# Side-chain swaps in a nanobody against a Burkholderia DUF2622 domain-containing protein

Target sequence: MAKFTTRVVLHGVEESDTETYDKLHEAMEKAGFLRKIFGSDDKWYDLPPAEYNLDADLTCAAVRDKARAAANSVWKDNGVLTTEGVRQWIGLKPAK

Starting nanobody (both chains numbered sequentially): EVQLVESGGGLVQAGGSLRLSCVASGITSGLNNMAWYRQPPGNERDWVATINPYTKRYADSVKGRFTVSRDNAKNTLYLQMNSLEPEDTATYYCWDVSRDIWGQGTLVTVSS

Predicted structure:
Amino acid sequence: MAKFTTRVVLHGVEESDTETYDKLHEAMEKAGFLRKIFGSDDKWYDLPPAEYNLDADLTCAAVRDKARAAANSVWKDNGVLTTEGVRQWIGLKPAK
Amino acid sequence: EVQLVESGGGLVQAGGSLRLSCVASGITSGLNNMAWYRQPPGNERDWVATINPYTKRYADSVKGRFTVSRDNAKNTLYLQMNSLEPEDTATYYCWDVSRDIWGQGTLVTVSS
């Protein structure tokens, strides 16, 4: 499976609007996107805000379109950037 | 070619239990991110449950009654349905989210 990182922005929604962003997170999770990433140390880490992780046998465009559909169900004026590839990180917090 | 086949549906009285299975064929890397949906007669498909490598999630209407699980040695997704209600009557579909593939469904009918 290929590894995808997707970032979603809701245009015109303040970052303090936790209700709208919680709805986004829920819609994205139903579409299969996680706000967590699994490290080689066998631990889960929280991704930065509005970043999502998905492993899939799909094209990058197909993953983007899945994320767009999920975001559209919450806030139609959104932006989606999907990238295929390995991820490296430092300083992410362990997930609970 | 990857295919998903649901089974275990049938007629059951309210308060009863059923276990649905979804067997994936034609895969080599196991099940990863999977979901159950249901379509009540004359309605749209509704989300029921998701299982991914991190956690499980359930629709509010089934929390505490339904349990999703998987057995990657058998490439099989399960839905254990307890305390069934007539409102649970639907065709149940499994969805391989990572491959965007749906099964053909299994009918569950819950009589009062």
């Amino acid at each position: 499976m290929a590894k995808f990182t997707t970032r979603v922005v809701l245009h015109g929604v303040e970052e303090s609007d936790t209700e709208t962003y919680d709805k986004l997170h829920e819609a994205m999770e139903k579409a299969g996107f996680l706000r967590k990433i699994f490290g080689s140390d066998d631990k889960w880490y929280d991704l930065p805000p509005a970043e999502y992780n998905l492993d899939a046998d799909l094209t990058c465009a197909a993953v983007r379109d899945k994320a767009r559909a999920a975001a559209n169900s919450v806030w139609k004026d959104n932006g989606v950037l999907t990238t295929e590839g390995v991820r490296q990180w430092i300083g992410l917090k362990p997930a609970k | 070619e990857v295919q998903l086949v649901e089974s275990g549906g049938g007629l059951v009285q309210a308060g009863g239990s059923l276990r649905l299975s979804c067997v994936a064929s034609g895969i080599t890397s196991g099940l990863n991110n999977m979901a159950w949906y249901r379509q009540p007669p004359g309605n749209e498909r509704d989300w029921v449950a998701t299982i991914n490598p991190y956690t499980k999630r359930y629709a509010d209407s089934v929390k505490g009654r339904f349990t999703v699980s998987r057995d990657n040695a058998k490439n099989t997704l399960y839905l254990q349905m307890n305390s069934l209600e007539p409102e649970d009557t639907a065709t149940y579909y499994c969805w391989d989210v990572s491959r965007d593939i749906w099964g053909q469904g299994t009918l569950v009918t819950v009589s009062s």

All structures and binding effects here are computed estimates that only experiments could confirm.

## N32D+N52D

This mutant was strongly disfavored by the calculation and had no reliable pose. In the starting design, CDR1 residue N32 had grazed the target's M1 and D55, while N52 in CDR2 had rested on target L34. Carboxylates may suit these acidic and nonpolar neighbors poorly, although neither swap was tested alone.

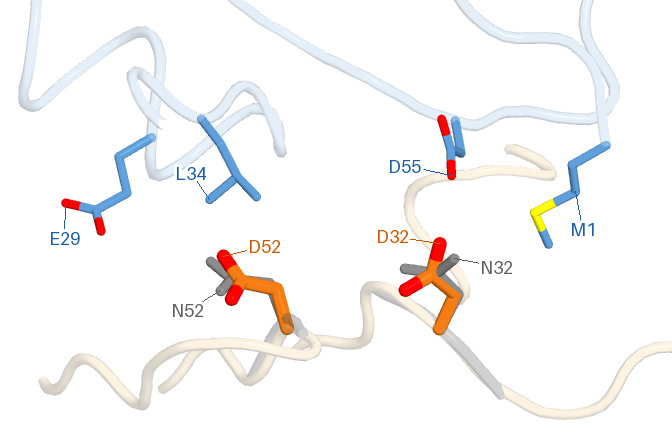
N32D+N52D overlaid on the earlier pose near target M1, E29, L34 and D55, with old side chains gray, new ones orange and target residues blue. In every panel, a dashed line is a polar contact in that particular model; the text counts only contacts that most of the models share.

## S29M+R99V

The pair underperformed the starting design in silico. In CDR1, S29 had brushed the target's M1, but methionine found no lasting contact. In CDR3, R99 had packed against that same M1, whereas the shorter valine only skimmed target M1, D57 and L58. Lost reach at position 99 may have contributed.

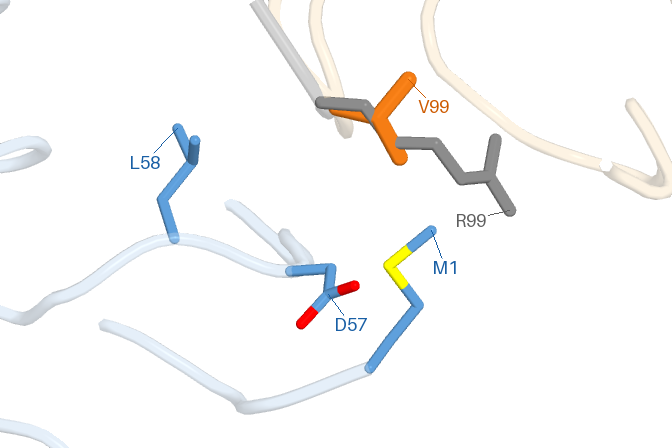
R99V beside target M1, D57 and L58.

## T50Y+Y54S

Predicted affinity was lower with these two CDR2 swaps, and the binder changed pose. Y54 had lain against the target's K36, W44 and A95 and hydrogen-bonded to its K96 backbone; serine merely grazed target M1, D55 and A56. Y50 reached target L34 and W44, where threonine had made no stable contact, but this apparently did not compensate.

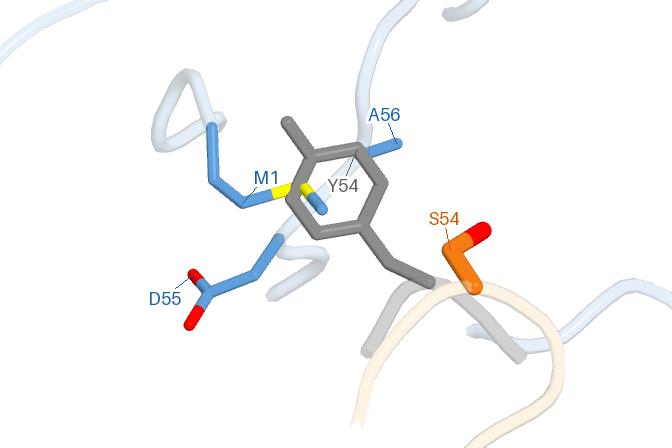
Y54S near target M1, D55 and A56, with the old binder overlaid on the new pose.

## N32L

This CDR1 mutant was expected to be a weaker binder. Asparagine had only brushed the target's M1 and D55, while leucine packed against target K30 in a different pose. The greasy side chain may have encouraged a less favorable docking arrangement.

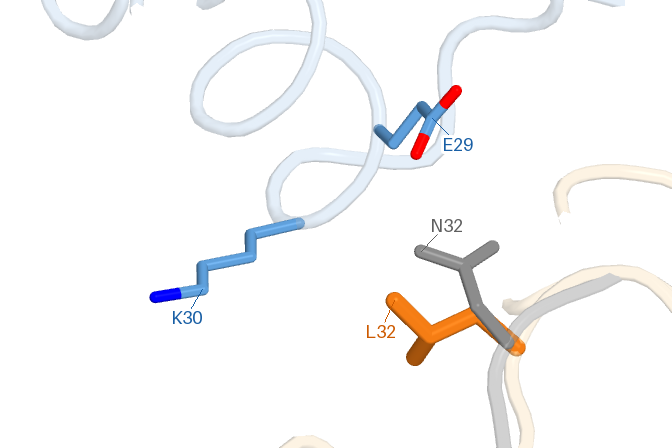
N32L near target E29 and K30, with the old binder overlaid on the new pose.

## R57L

The calculation favored this CDR2 swap, and the mutant became the incumbent. Arginine had packed against the target's helical E29 and formed a salt bridge with it; leucine kept only the packing. An exposed salt bridge can contribute little once desolvation and lost flexibility are paid for, which may explain why a compact nonpolar side chain did better.

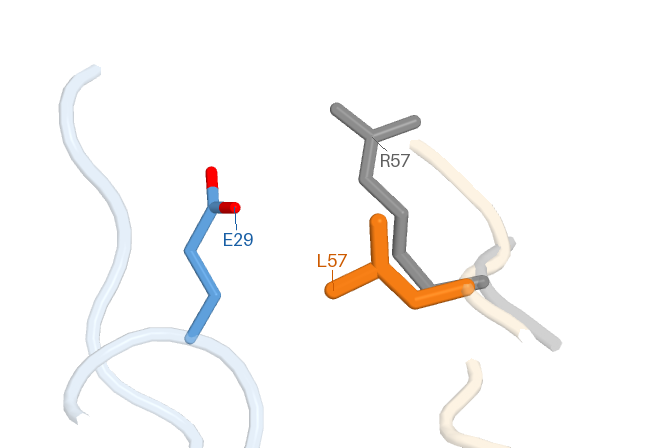
R57L beside target E29.

## Y54K

Predicted affinity fell far below that of the R57L incumbent, and no dependable pose emerged. The CDR2 tyrosine had contacted the target's K36, W44, A95 and K96. Lysine offered no flat ring for packing and would have brought positive charge toward two target lysines, both plausible penalties.

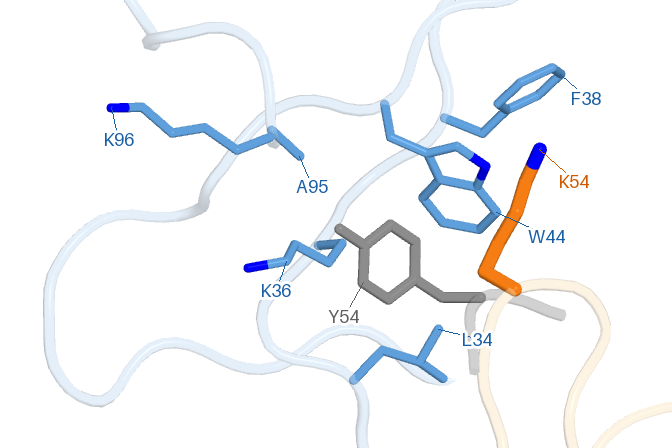
Y54K overlaid on the earlier pose among target L34, K36, F38, W44, A95 and K96.

## T50D

This swap was expected to reduce affinity sharply, and the model could not place the binder with confidence. T50 in CDR2 had no persistent target contact, so lost interactions did not explain the result. A partly buried charge near the target's E29 was one possible cause.

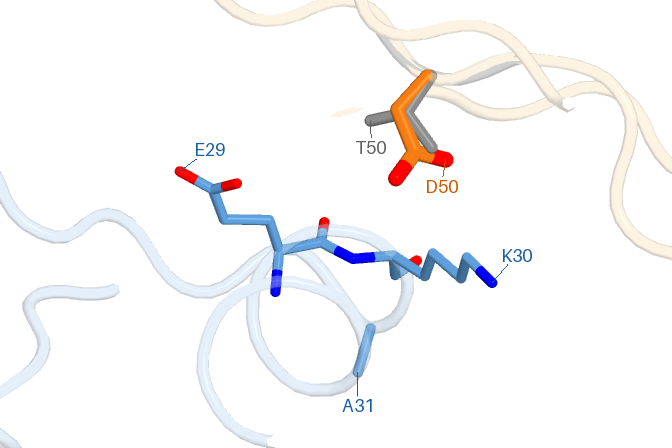
T50D overlaid on the earlier pose near target E29, K30 and A31.

## D100F

The mutant underperformed badly in silico, with no trustworthy pose. D100 in CDR3 had packed against the target's L58 and formed a salt bridge with its K66. Phenylalanine could not pair with lysine, suggesting that this charge pair mattered, though the ring's bulk may also have interfered.

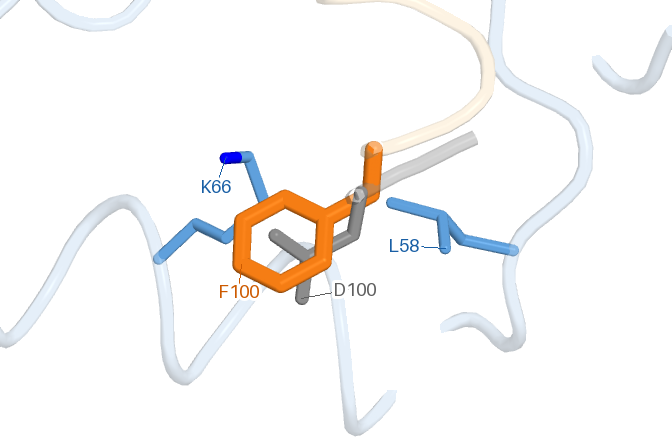
D100F beside target L58 and K66.

## N33F+L57Y

Together these swaps were disfavored by the calculation. N33 in CDR1 had hydrogen-bonded to the target's G32 backbone, whereas phenylalanine only packed against target G32 and L34. The binder's N52 also lost contact with L34, perhaps crowded out by the ring. In CDR2, Y57 lay against target E29 as leucine had.

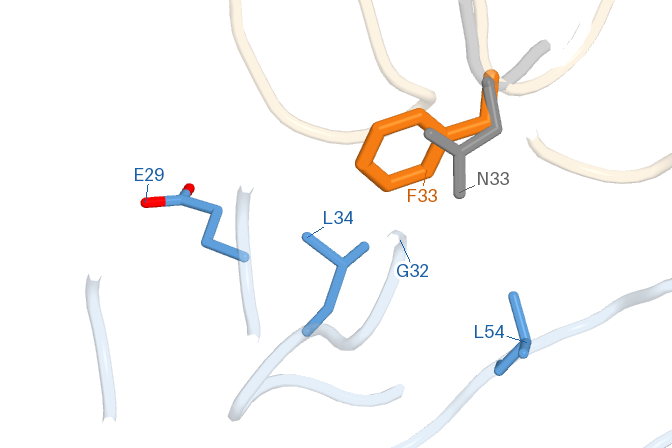
N33F among target E29, G32, L34 and L54.

## N33T+R99I

A much weaker binder was predicted for this pair. Threonine in CDR1 touched the target's G32 but lacked asparagine's hydrogen bond to its backbone. Isoleucine in CDR3 gave up arginine's packing on target M1 and just grazed target D57 and L58. Both losses echoed earlier mutants, but their shares could not be separated.

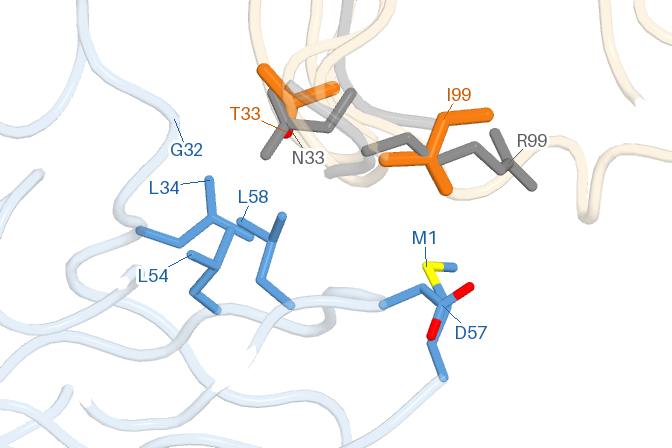
N33T+R99I near target M1, G32, L34, L54, D57 and L58.

## S98R

This CDR3 mutant outperformed the incumbent in silico and replaced it, carrying R57L forward. Serine had packed against the target's M1 and A56 and hydrogen-bonded to its D55 backbone. Arginine lost that bond and packed against M1 and D55, while the main-chain hydrogen bond with target D57 survived. Framework residue Y37 also gained a hydrogen bond to the target's K30 backbone. A long, positive side chain plausibly suited this acidic stretch, although no salt bridge appeared.

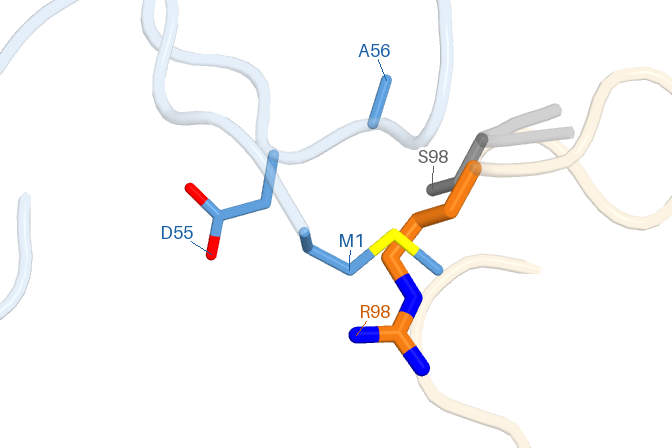
S98R beside target M1, D55 and A56.

## Y54F

Against the R57L+S98R incumbent, predicted affinity was much lower. The CDR2 ring still packed on the target's K36 and W44 and now touched its L34, but the contact with target A95 and the hydrogen bond to the K96 backbone disappeared. The binder's P53 lost target W44, and binder T50 replaced Y37 in bonding to the target's K30 backbone. The tyrosine hydroxyl probably helped position the loop.

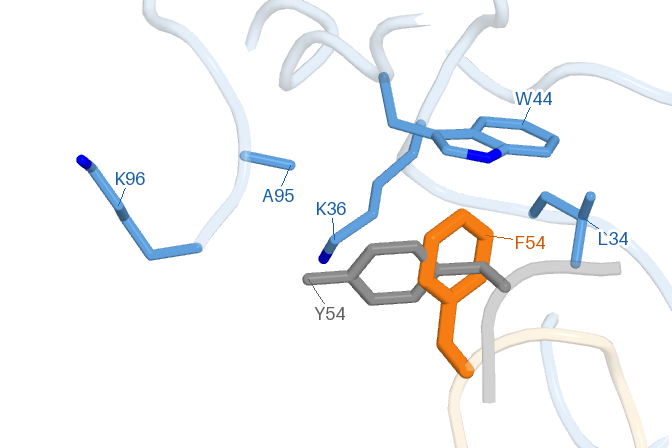
Y54F among target L34, K36, W44, A95 and K96.

## N52I+W95F

These swaps were expected to enhance affinity, and both joined R57L+S98R in the new incumbent. In CDR2, asparagine had touched only the target's L34, while isoleucine packed across E29, G32 and L34. In CDR3, W95 had rested on target A31, but phenylalanine merely skimmed target K66.

Nearby binder residues adjusted: T50 packed on target K30 and bonded to its backbone in place of Y37, P53 gained target L34, and Y54 left target A95 and K96. Broader nonpolar packing at position 52 was a plausible benefit, but neither swap could be credited alone.

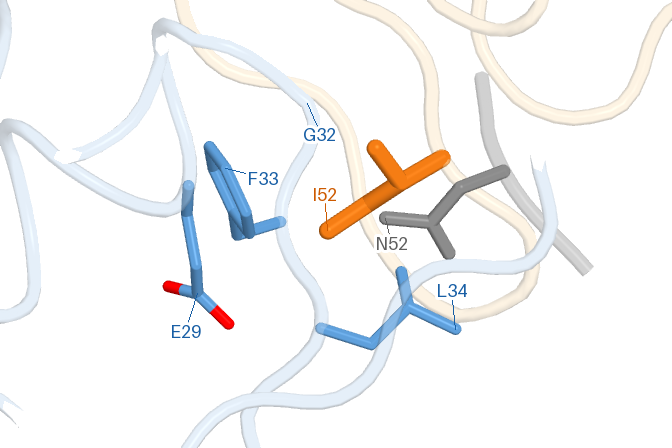
N52I beside target E29, G32, F33 and L34.

## Y54F on the N52I+W95F background

The calculation again disfavored phenylalanine here. In this incumbent, Y54 had hydrogen-bonded to the target's E29 and R35 backbone while packing against E29, L34 and K36. F54 only packed against target K36 and W44. The hydroxyl thus appeared useful even after its partners had changed.

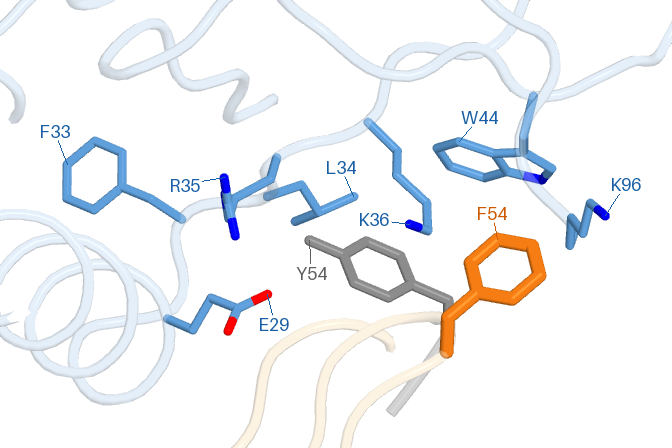
Y54F among target E29, F33, L34, R35, K36, W44 and K96.

## Y54D+D100G

This mutant was expected to be a far weaker binder. D54 in CDR2 formed a salt bridge with the target's K36 but surrendered tyrosine's packing and its bonds to target E29 and R35. G100 in CDR3 lost the salt bridge with target K66 and hardly reached L58. The binder's P53 also lost target W44, and V97 its backbone hydrogen bond to K66. One new charge pair apparently could not offset losses in both loops.

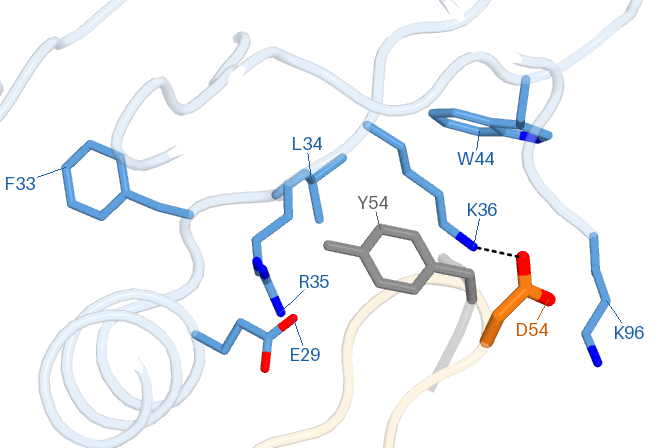
Y54D among target E29, F33, L34, R35, K36, W44 and K96.

## P53S

Predicted affinity dropped steeply, and the pose became uncertain. P53 in CDR2 had packed against the target's L34 and W44. Serine, being polar and more flexible, probably removed both a nonpolar contact and a restraint on the loop.

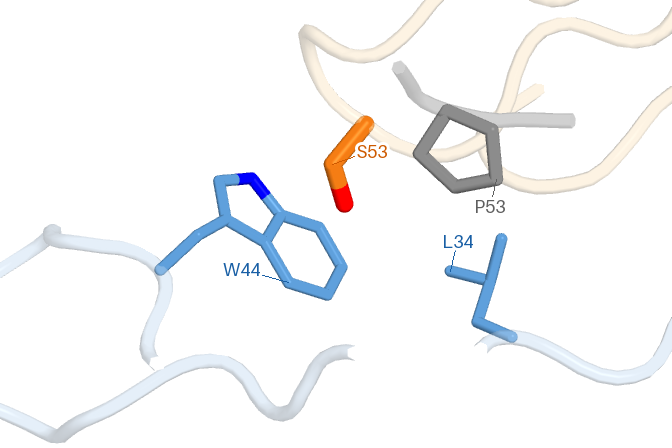
P53S near target L34 and W44.

## S29G+P53A

The pair fell far short of the incumbent in silico and yielded no convincing pose. S29 in CDR1 had only grazed the target's M1, whereas P53 had packed against target L34 and W44. Together with P53S, this suggested a need for proline's ring, although glycine might also have loosened CDR1.

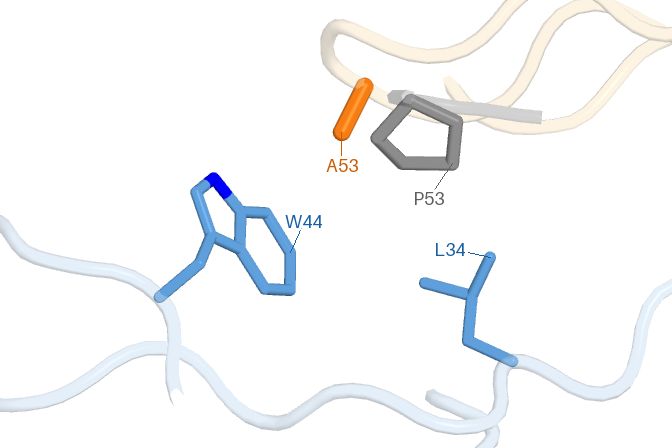
P53A near target L34 and W44.

## L57Y

The calculation strongly disfavored this CDR2 swap. Leucine had packed against the target's E29 and K30. In a different pose, tyrosine contacted target F38, W44 and D55 and hydrogen-bonded to D55. The larger ring may have fitted the original site poorly, and its new partners did not make up the difference.

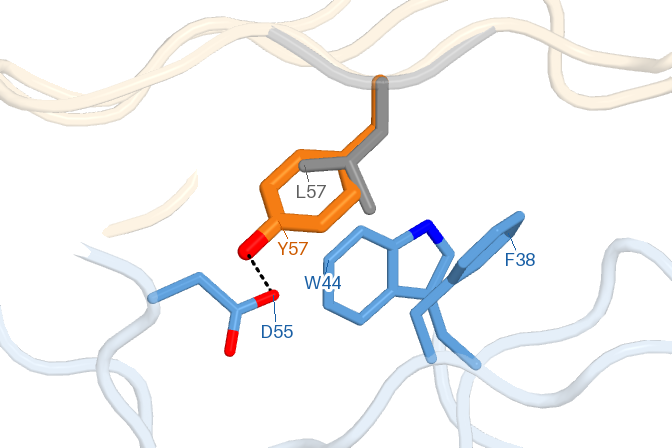
L57Y near target F38, W44 and D55, with the old binder overlaid on the new pose.

## The resulting design and the target's preferences

The best design was N52I+R57L+W95F+S98R, which far outperformed the starting nanobody in silico and had a confidently modelled interface.

Final sequence: EVQLVESGGGLVQAGGSLRLSCVASGITSGLNNMAWYRQPPGNERDWVATIIPYTKLYADSVKGRFTVSRDNAKNTLYLQMNSLEPEDTATYYCFDVRRDIWGQGTLVTVSS

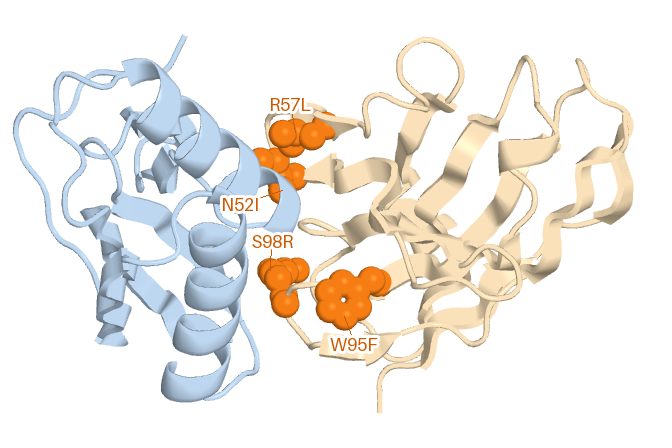
The final complex, with the target pale blue, the binder pale orange and side chains differing from the start as orange spheres.

The predictions favored a compact, largely nonpolar CDR2 against the target's E29, K30, G32, L34 and W44: leucine at 57, proline at 53 and isoleucine at 52, the last supported only jointly with W95F. Position 54 called for tyrosine, whose ring packed while its hydroxyl could hydrogen-bond. Small polar residues met the target backbone, with binder N33 bonding to G32 and binder T50 to K30, beside framework W47.

In CDR3, the calculation preferred arginine at 98, against target M1, D55 and A56 with a main-chain bond to target D57, and aspartate at 100 to pair with target K66. Binder V97 contacted target A31, G32 and K66, while binder R99 packed on target M1.

The predictions argued against replacing the binder's P53, Y54 or D100, and against aspartate at 50, tyrosine at 57 or leucine at 32. Paired swaps also cautioned, less firmly, against changing N33, shortening R99 or adding acids at 32 and 52. New contacts were no advantage in the mutants that shifted the binder to another pose.